# Substitutions at an antibody interface with a BrnT family toxin

The target is a BrnT family toxin from Hyphomicrobiales.

Target sequence: MAQRRRRTSRSTALAFETAARVFADPFVLIEQDRIEGGEQRWQALGSVDGLAILLVAHTVYEVIRIISARKADPRERRRYEEEL

Starting antibody Fv, numbered sequentially along each chain: VH: QVQLPESGPRLVKPSETLSLTCSVSGESILEPGSRLTWIRQHPGKGLEWIGNILPLGLTFYSPSLKTRLTISIDTSKNQFYLRLNSATAADTAVYYCARILRYRGMPSGKPIYEDVWGQGTTVTVSS VL: DIVMTQSPLSLPVTPGEPASISCRSSQSLLSSIRERNLDWYLQKPGQSPQLLIYLASRRYSGVPDRFSGSGSGTYFTLKISRVEAEDVGVYYCMQLDETSMTFGQGTKVEIK

The two are predicted to dock like this:
Amino acid sequence: MAQRRRRTSRSTALAFETAARVFADPFVLIEQDRIEGGEQRWQALGSVDGLAILLVAHTVYEVIRIISARKADPRERRRYEEEL
Amino acid sequence: QVQLPESGPRLVKPSETLSLTCSVSGESILEPGSRLTWIRQHPGKGLEWIGNILPLGLTFYSPSLKTRLTISIDTSKNQFYLRLNSATAADTAVYYCARILRYRGMPSGKPIYEDVWGQGTTVTVSS
Amino acid sequence: DIVMTQSPLSLPVTPGEPASISCRSSQSLLSSIRERNLDWYLQKPGQSPQLLIYLASRRYSGVPDRFSGSGSGTYFTLKISRVEAEDVGVYYCMQLDETSMTFGQGTKVEIK
Repeated sequence: MAQRRRRTSRSTALAFETAARVFADPFVLIEQDRIEGGEQRWQALGSVDGLAILLVAHTVYEVIRIISARKADPRERRRYEEEL
Repeated sequence: QVQLPESGPRLVKPSETLSLTCSVSGESILEPGSRLTWIRQHPGKGLEWIGNILPLGLTFYSPSLKTRLTISIDTSKNQFYLRLNSATAADTAVYYCARILRYRGMPSGKPIYEDVWGQGTTVTVSS
Repeated sequence: DIVMTQSPLSLPVTPGEPASISCRSSQSLLSSIRERNLDWYLQKPGQSPQLLIYLASRRYSGVPDRFSGSGSGTYFTLKISRVEAEDVGVYYCMQLDETSMTFGQGTKVEIK
């Protein structure tokens, strides 16, 4: 069973397949975002192909559902790269 | 506390499909950093990665097996599966499932590295 | 495909003495966040593999401090400062990236 969600919200929006690959990054940064409509929202900040850093909003309920995806801005890229 | 028993037929006839189930208990397979993984070990040999599936449904397969290989997931049962078509005697091995967790969590950003492996199940492919 | 090559493949040891195992990758394992994405596993006789060292040098929970890992880029070393009888088994290095997982051939450590 595969779950797919695709959403385009701006000119830099990314295809679902590329967004899903963020979750294959062994260093993906996962954080809680907010509760909206009774549903916990999450953000995944991760690298695809070792080249692009993406921010992927998603939910987790019975399946993982991608809400949106975009390239990380400079602050988010710095957060991904920051010393642990 | 987290357990990953492998199950399925232990004897498979040549040309038939080798099918195994990994049942995960104690935690959800929906953790986004999870790699739900199949590994095998031929008699007297080392570990060989077969493939994995992410909770979202993306699969990654060993190139040597990918033309015969399907890994799938059922999140409602907290299970994932291995199907290897056209079995031969060369597929005789111990098969392990594992949940390989790799991500970084908030607020620290520290790497989260957790492995849970099944006990392994021996599958023999023989006429 | 990344190739992982271990040396030696067989390592007889005397208890109390040090042991050293090397692992070489065909490609650099340095990540964009400057971590070395190389893990070490031990498979004790009759058991499933268990994680010992991750990110080249970090000990997994419960692993004794006689185990240490080091390395850079393409060359990595696992050291046991004083081998104990419970340390026998097969040691594997492993790389894990977005798309694949690759084990070395294994090093069998046994008491001579």

All structures and binding effects described here are computed rather than measured.

## The heavy loops and light CDR3

Step 1 combines heavy L56D, L58M and R102W with light E98D. What these substitutions produce is far weaker predicted binding. In the starting design, heavy L56 sits among target F16, A20, F23, I64 and I66, where an aspartate would plausibly pay heavily for burying its charge. The variant cannot be placed reliably on the target, however, so contacts cannot assign the blame. The starting design remains the parent sequence, which is replaced only when a variant improves on it.

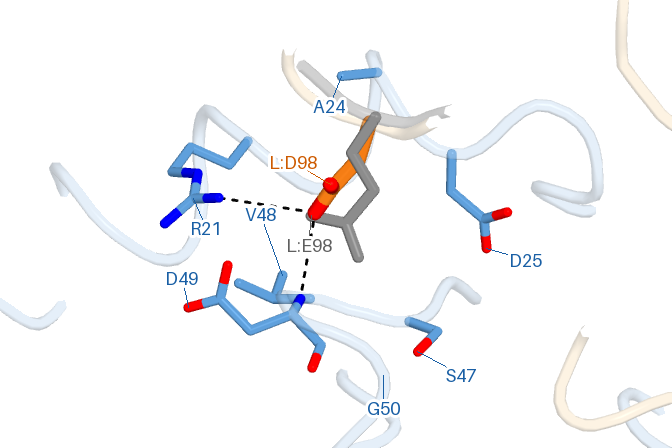
Light E98D is shown near target R21, A24 and D49, with the old side chain gray, the new one orange and target residues blue. In every panel, a dashed line is a polar contact in that particular model; the text follows the consensus of the predictions, so the two can differ.

Step 2 introduces heavy L30R, R35Y, L56I and R104L, and predicted affinity falls far below that of the parent sequence. In CDR3, heavy L104 keeps the backbone pairing with target V28 and I30 but cannot make arginine's hydrogen bonds to the backbone of target F27 and Y80. Heavy I56 loses target F16, and light S31, I33 and E35 lose target F27. Any of these losses may contribute, and the set is discarded.

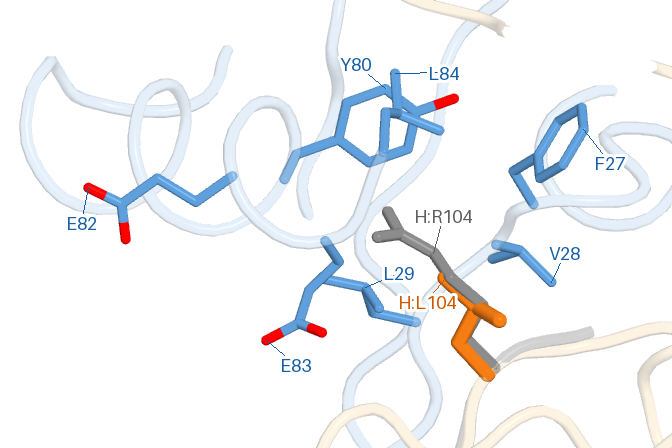
Heavy R104L appears with target F27, V28, L29 and Y80.

Step 3 makes heavy L56F, M106L and P107S with light S31G. In predicted binding, this variant is improved. Heavy F56, in CDR2, fits a larger, aromatic side chain into the same hydrophobic patch. In CDR3, heavy L106 adds packing against target I30, Q43 and L45 and a backbone hydrogen bond to target R79, while heavy S107 gains hydrogen bonds to target E31. Unlike proline, serine can donate such bonds. These gains probably outweigh light position 31's lost contact with target F27. All four substitutions enter the parent sequence, though none can be credited alone.

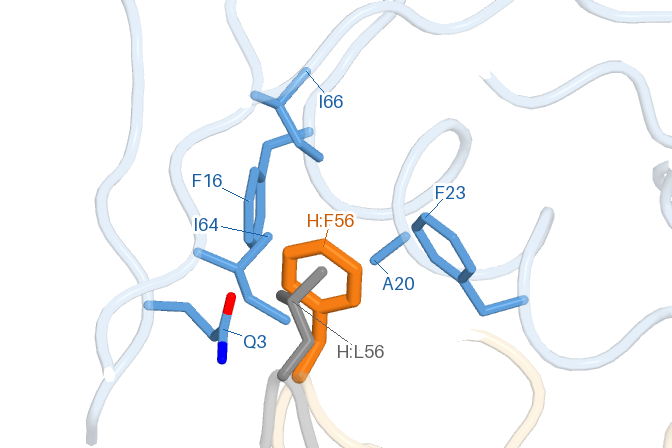
Heavy L56F is shown among target F16, A20, F23, I64 and I66.

Step 4, comprising heavy F56V, R104E and S107R with light D97L, is predicted to disfavor complex formation. The small heavy V56 no longer reaches target F16 or I66, and heavy R107 gives up the bonds to target E31. Heavy E104 loses the side-chain bonds to the backbone of target F27, Y80 and E82, as expected when an acceptor replaces a donor. The set is dropped.

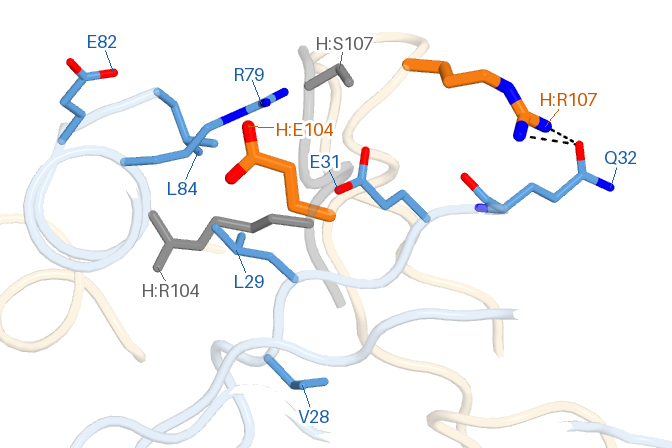
Heavy R104E and S107R appear with target V28, L29, E31 and Q32.

Step 5 pairs heavy L30N with G105S and pushes predicted binding upward. In CDR1, heavy L30 simply rested against target E62 and I64. Asparagine keeps the I64 contact and hydrogen-bonds to the E62 backbone, a plausible source of the gain. Heavy S105 only grazes the target, but its contribution cannot be separated. Both substitutions are carried forward.

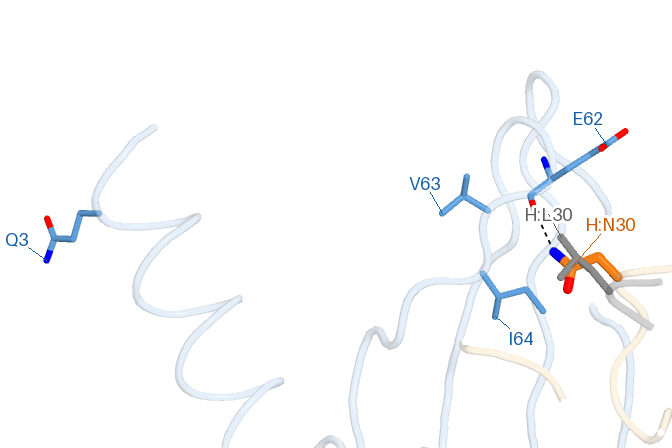
Heavy L30N is shown beside target E62, V63 and I64.

## The rim and the target strand beside heavy CDR3

Step 6 joins heavy G57D to light E35I. What the pair produces is essentially unaltered predicted binding. Heavy position 57 makes no lasting contact either way, and light I35 meets target F27 and L84 as glutamate did, suggesting that the charge there matters little. Neither is kept.

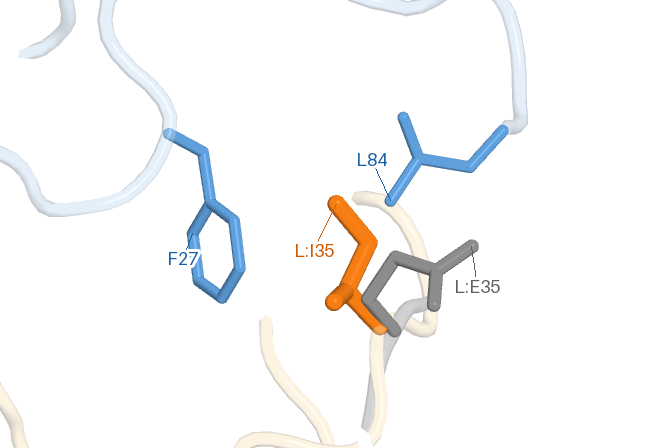
Light E35I appears with target F27 and L84.

Step 7 introduces heavy P55V and light E98D, and predicted affinity roughly matches that of the parent sequence, which stays. Heavy V55 preserves proline's nonpolar contacts with target F23 and I64. Light D98 gains a salt bridge to target R21 but still lies near a like charge, now target D49 instead of D25. A new salt bridge need not bring a net benefit.

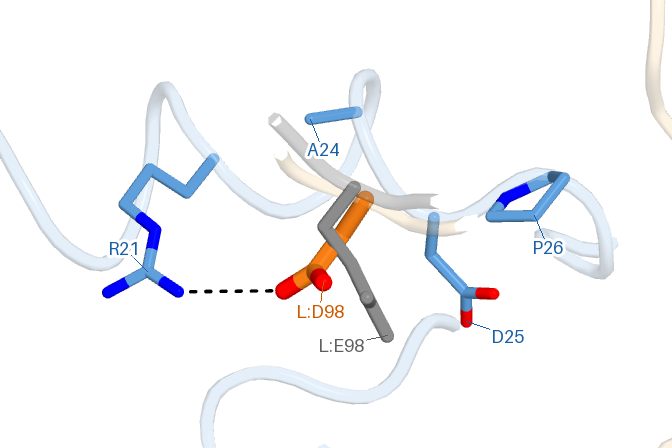
Light E98D is shown with target R21, A24 and D25.

Step 8 makes heavy L58E, L106Y and S107Y with light E35M. In predicted binding, the variant is greatly impaired. Heavy Y106 retains its backbone bonds but loses packing against target I30 and Q43, perhaps because its hydroxyl-bearing ring fits poorly. Heavy Y107 leans on target E31 instead of bonding to it, and light M35 loses target L84. Heavy E58 touches target R21 without forming a salt bridge. None is retained.

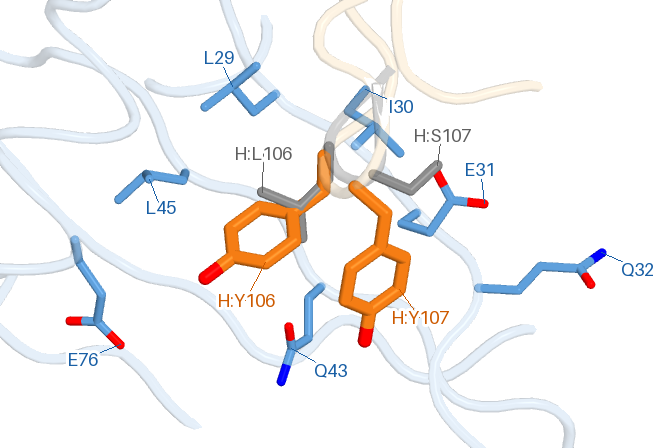
Heavy L106Y and S107Y appear with target L29, I30, E31, Q43 and L45.

Step 9, comprising heavy N30L and S108T with light E35S and E98P, is expected to disfavor complex formation. Restoring heavy L30 removes the hydrogen bond to target E62 and the contact with I64, consistent with the reading of step 5. Light S35 also lets go of target F27 and L84, however, so the reversal is not isolated. The parent sequence stands.

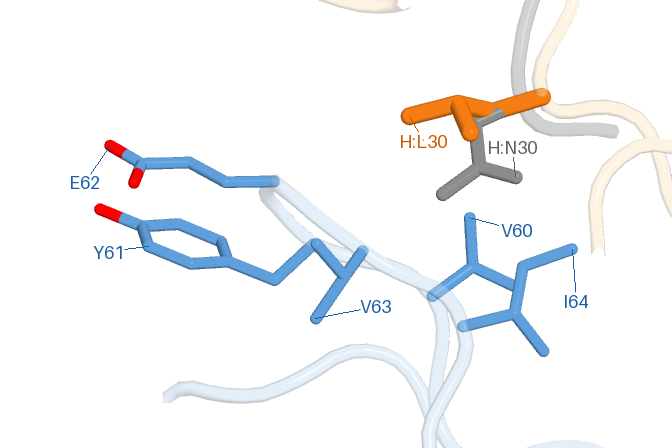
Heavy N30L is shown alongside target E62, V63 and I64.

Step 10 combines heavy P55V, L106F and Y113V with light E98P, which pushes predicted binding neither up nor down. Heavy F106 keeps leucine's contacts and adds target L54, while heavy R104 loses its bond to target E82. An aromatic ring thus seems tolerable at heavy 106, so the decline in step 8 may reflect tyrosine's hydroxyl or the accompanying substitutions. Light E98P likewise looks a less likely cause in step 9. Nothing is adopted.

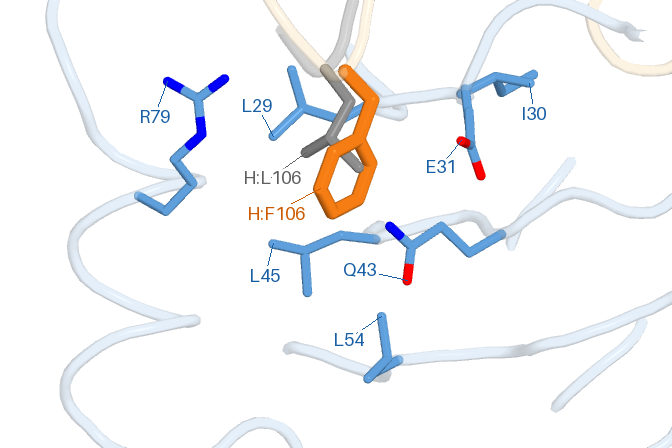
Heavy L106F appears among target L29, Q43, L45 and L54.

## The CDR1 loops and their neighbors

Step 11 makes heavy P32N, S107T and S108R with light R34K. The predicted result is weaker binding. Heavy N32 gains a hydrogen bond to target H58 but abandons the rings of target F23 and W42, which probably suit nonpolar proline better. Heavy T107 only brushes target E31, and heavy L106 loses target L45 and R79, so the cost may be spread over both loops. The set is rejected.

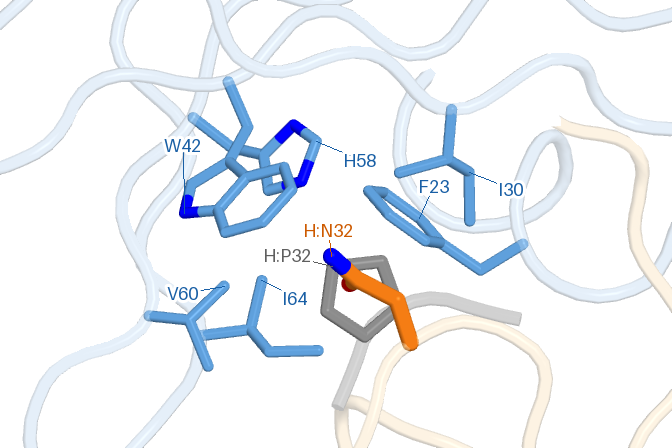
Heavy P32N is shown with target F23, I30, W42 and H58.

Step 12 introduces heavy E31R and light R36P, with computed affinity about level with the parent sequence. Neither position engages the target steadily before or after, which may explain why such drastic chemical changes pass unnoticed. A new hydrogen bond from heavy S28 to target E62 brings no evident benefit, and the pair is left behind.

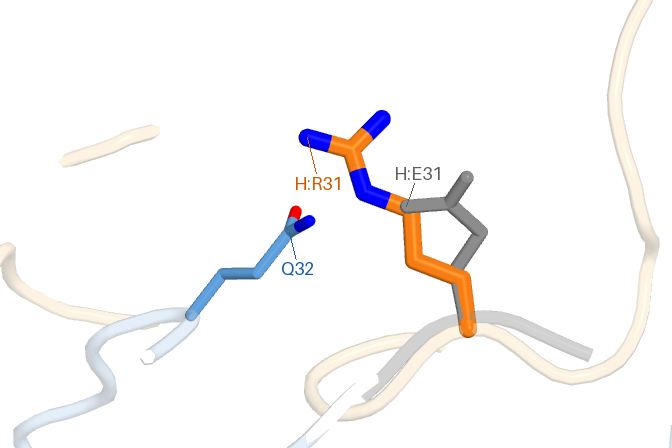
Heavy E31R appears with target Q32.

Step 13 combines heavy L58I, F60I and S107I with light I33M. In modelled binding, the variant is essentially unchanged. Light M33 trades target E81 for L84, heavy I58 trades target R21 for A20, and heavy I60 nearly loses target A24. Heavy I107 replaces the bonds to target E31 with packing and a backbone bond to target R79, so serine there appears replaceable. The parent sequence stays.

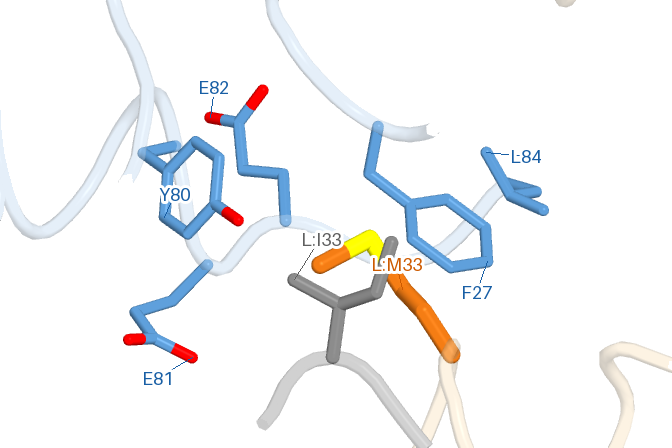
Light I33M is shown with target F27, Y80, E81 and L84.

Step 14, light E35Y with R58D, is predicted to leave complex formation about as it was. Light Y35 loses target F27 and L84, and light D58 loses a marginal contact with target L84. These contacts seem dispensable, which makes heavy N30L a stronger suspect in step 9. Neither substitution is kept.

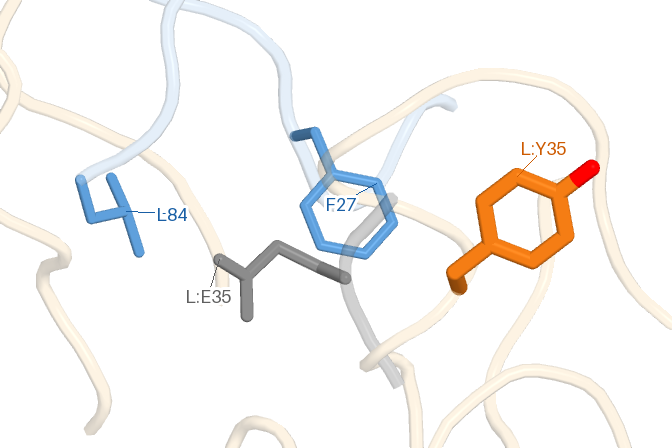
Light E35Y appears beside target F27 and L84.

## The surfaces around target F23, F27 and I30

Step 15 joins heavy P32L and F56Y to light L55Y and R58D, and predicted binding hardly moves. Heavy L32 loses target I30 but, unlike asparagine, holds F23 and W42. Heavy Y56 keeps its patch except for target F16, while light Y55 adds target L84. Hydrophobic coverage is broadly preserved, which may explain the tie. The set is not adopted.

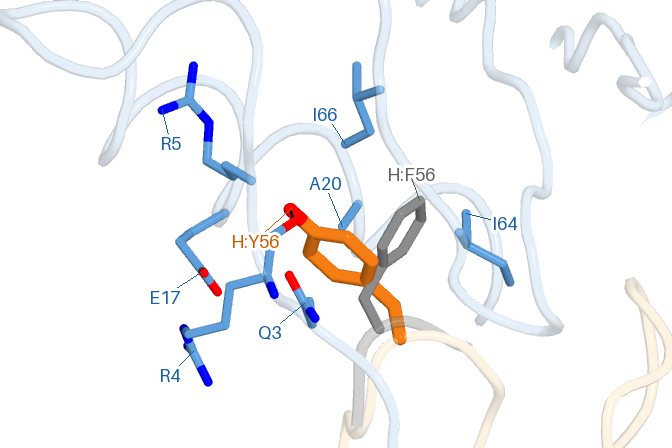
Heavy F56Y is shown with target A20, I64 and I66.

Step 16 makes heavy P32A, Y103D and L106G with light I33L. What results is far weaker predicted binding. Heavy G106 has no lasting contact, and heavy R104 loses its backbone pairing with target I30, suggesting that flexible glycine loosens the loop as well as removing a side chain. Heavy D103 bonds to the target I30 backbone but loses V28, and heavy A32 retains only target F23. All four are discarded.

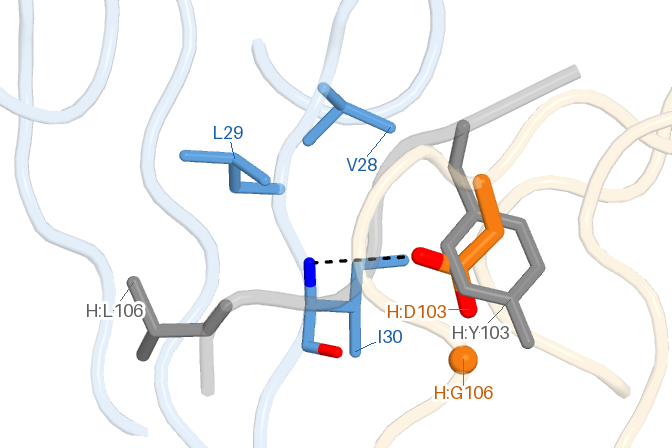
Heavy L106G and Y103D appear with target V28, L29 and I30, the old binder overlaid on the new pose.

Step 17 introduces light R34Y and R58F, and expected affinity remains near that of the parent sequence. Where the arginines only skimmed the surface, light Y34 lies against target F27 and light F58 against target L84. Heavy S107 loses its backbone bond to target E31, but whether this offsets the new packing is unclear. Neither is carried forward.

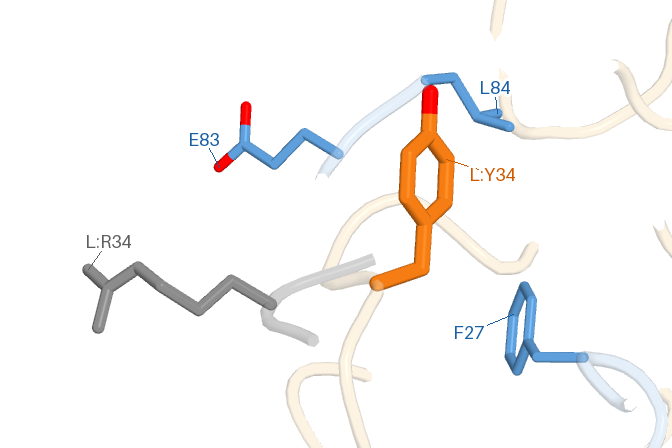
Light R34Y is shown with target F27, E83 and L84.

Step 18 pairs light I33V with R58L and moves predicted binding in neither direction. The shorter light V33 loses target F27 but keeps Y80 and E81, and light L58 makes no stable contact. This edge again appears permissive, and the parent sequence stands.

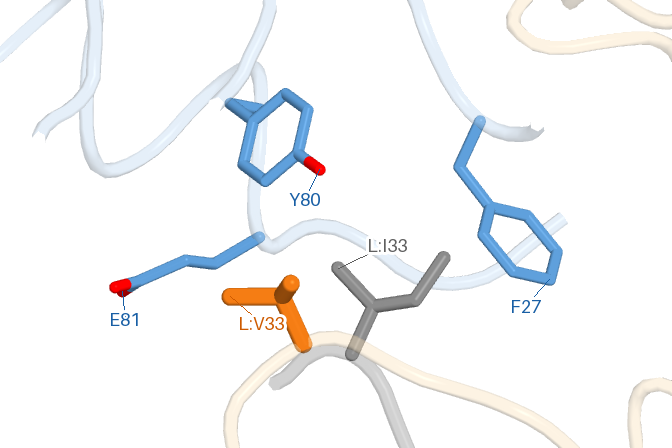
Light I33V appears with target F27, Y80 and E81.

## The whole interface

The best design carries heavy L30N, L56F, G105S, M106L and P107S with light S31G, all from steps 3 and 5. It is predicted to bind better than the start, and its interface is modelled with moderate confidence.

Final sequence: VH: QVQLPESGPRLVKPSETLSLTCSVSGESINEPGSRLTWIRQHPGKGLEWIGNILPFGLTFYSPSLKTRLTISIDTSKNQFYLRLNSATAADTAVYYCARILRYRSLSSGKPIYEDVWGQGTTVTVSS VL: DIVMTQSPLSLPVTPGEPASISCRSSQSLLGSIRERNLDWYLQKPGQSPQLLIYLASRRYSGVPDRFSGSGSGTYFTLKISRVEAEDVGVYYCMQLDETSMTFGQGTKVEIK

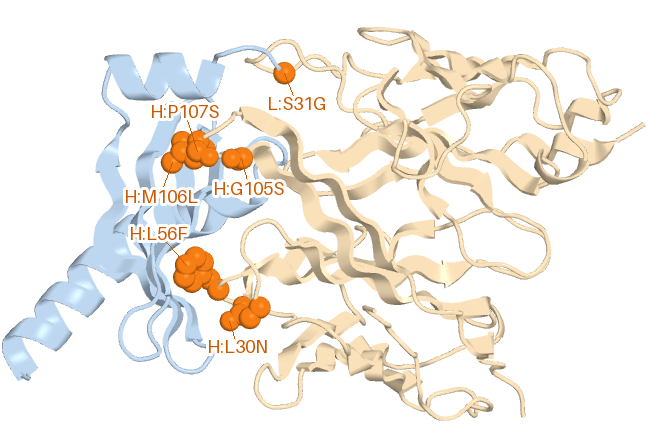
The final complex is shown with the target pale blue, the binder pale orange and side chains that differ from the start as orange spheres.

Because substitutions always come in groups, preferences at single positions are inferences. The predictions favor a heavy CDR3 that pairs its backbone with target V28 and I30. Arginine at heavy 104 supplies hydrogen bonds to the target backbone, while leucine or phenylalanine at heavy 106 covers target L29, Q43 and L45. Serine at heavy 107 suits target E31, although isoleucine is tolerated.

They also favor an aromatic side chain at heavy 56 for the patch around target F23 and I64, a nonpolar one at heavy 32 that reaches target W42, and asparagine at heavy 30 for the target E62 backbone. The light chain surrounds target F27 and accepts varied side chains at its positions 33 to 35 and 58 without clear gain.

The choices to avoid are those that recur as themes in variants with weaker predicted binding: charged or beta-branched residues at heavy 56, loss of arginine at heavy 104, glycine or tyrosine at heavy 106, and asparagine or alanine at heavy 32.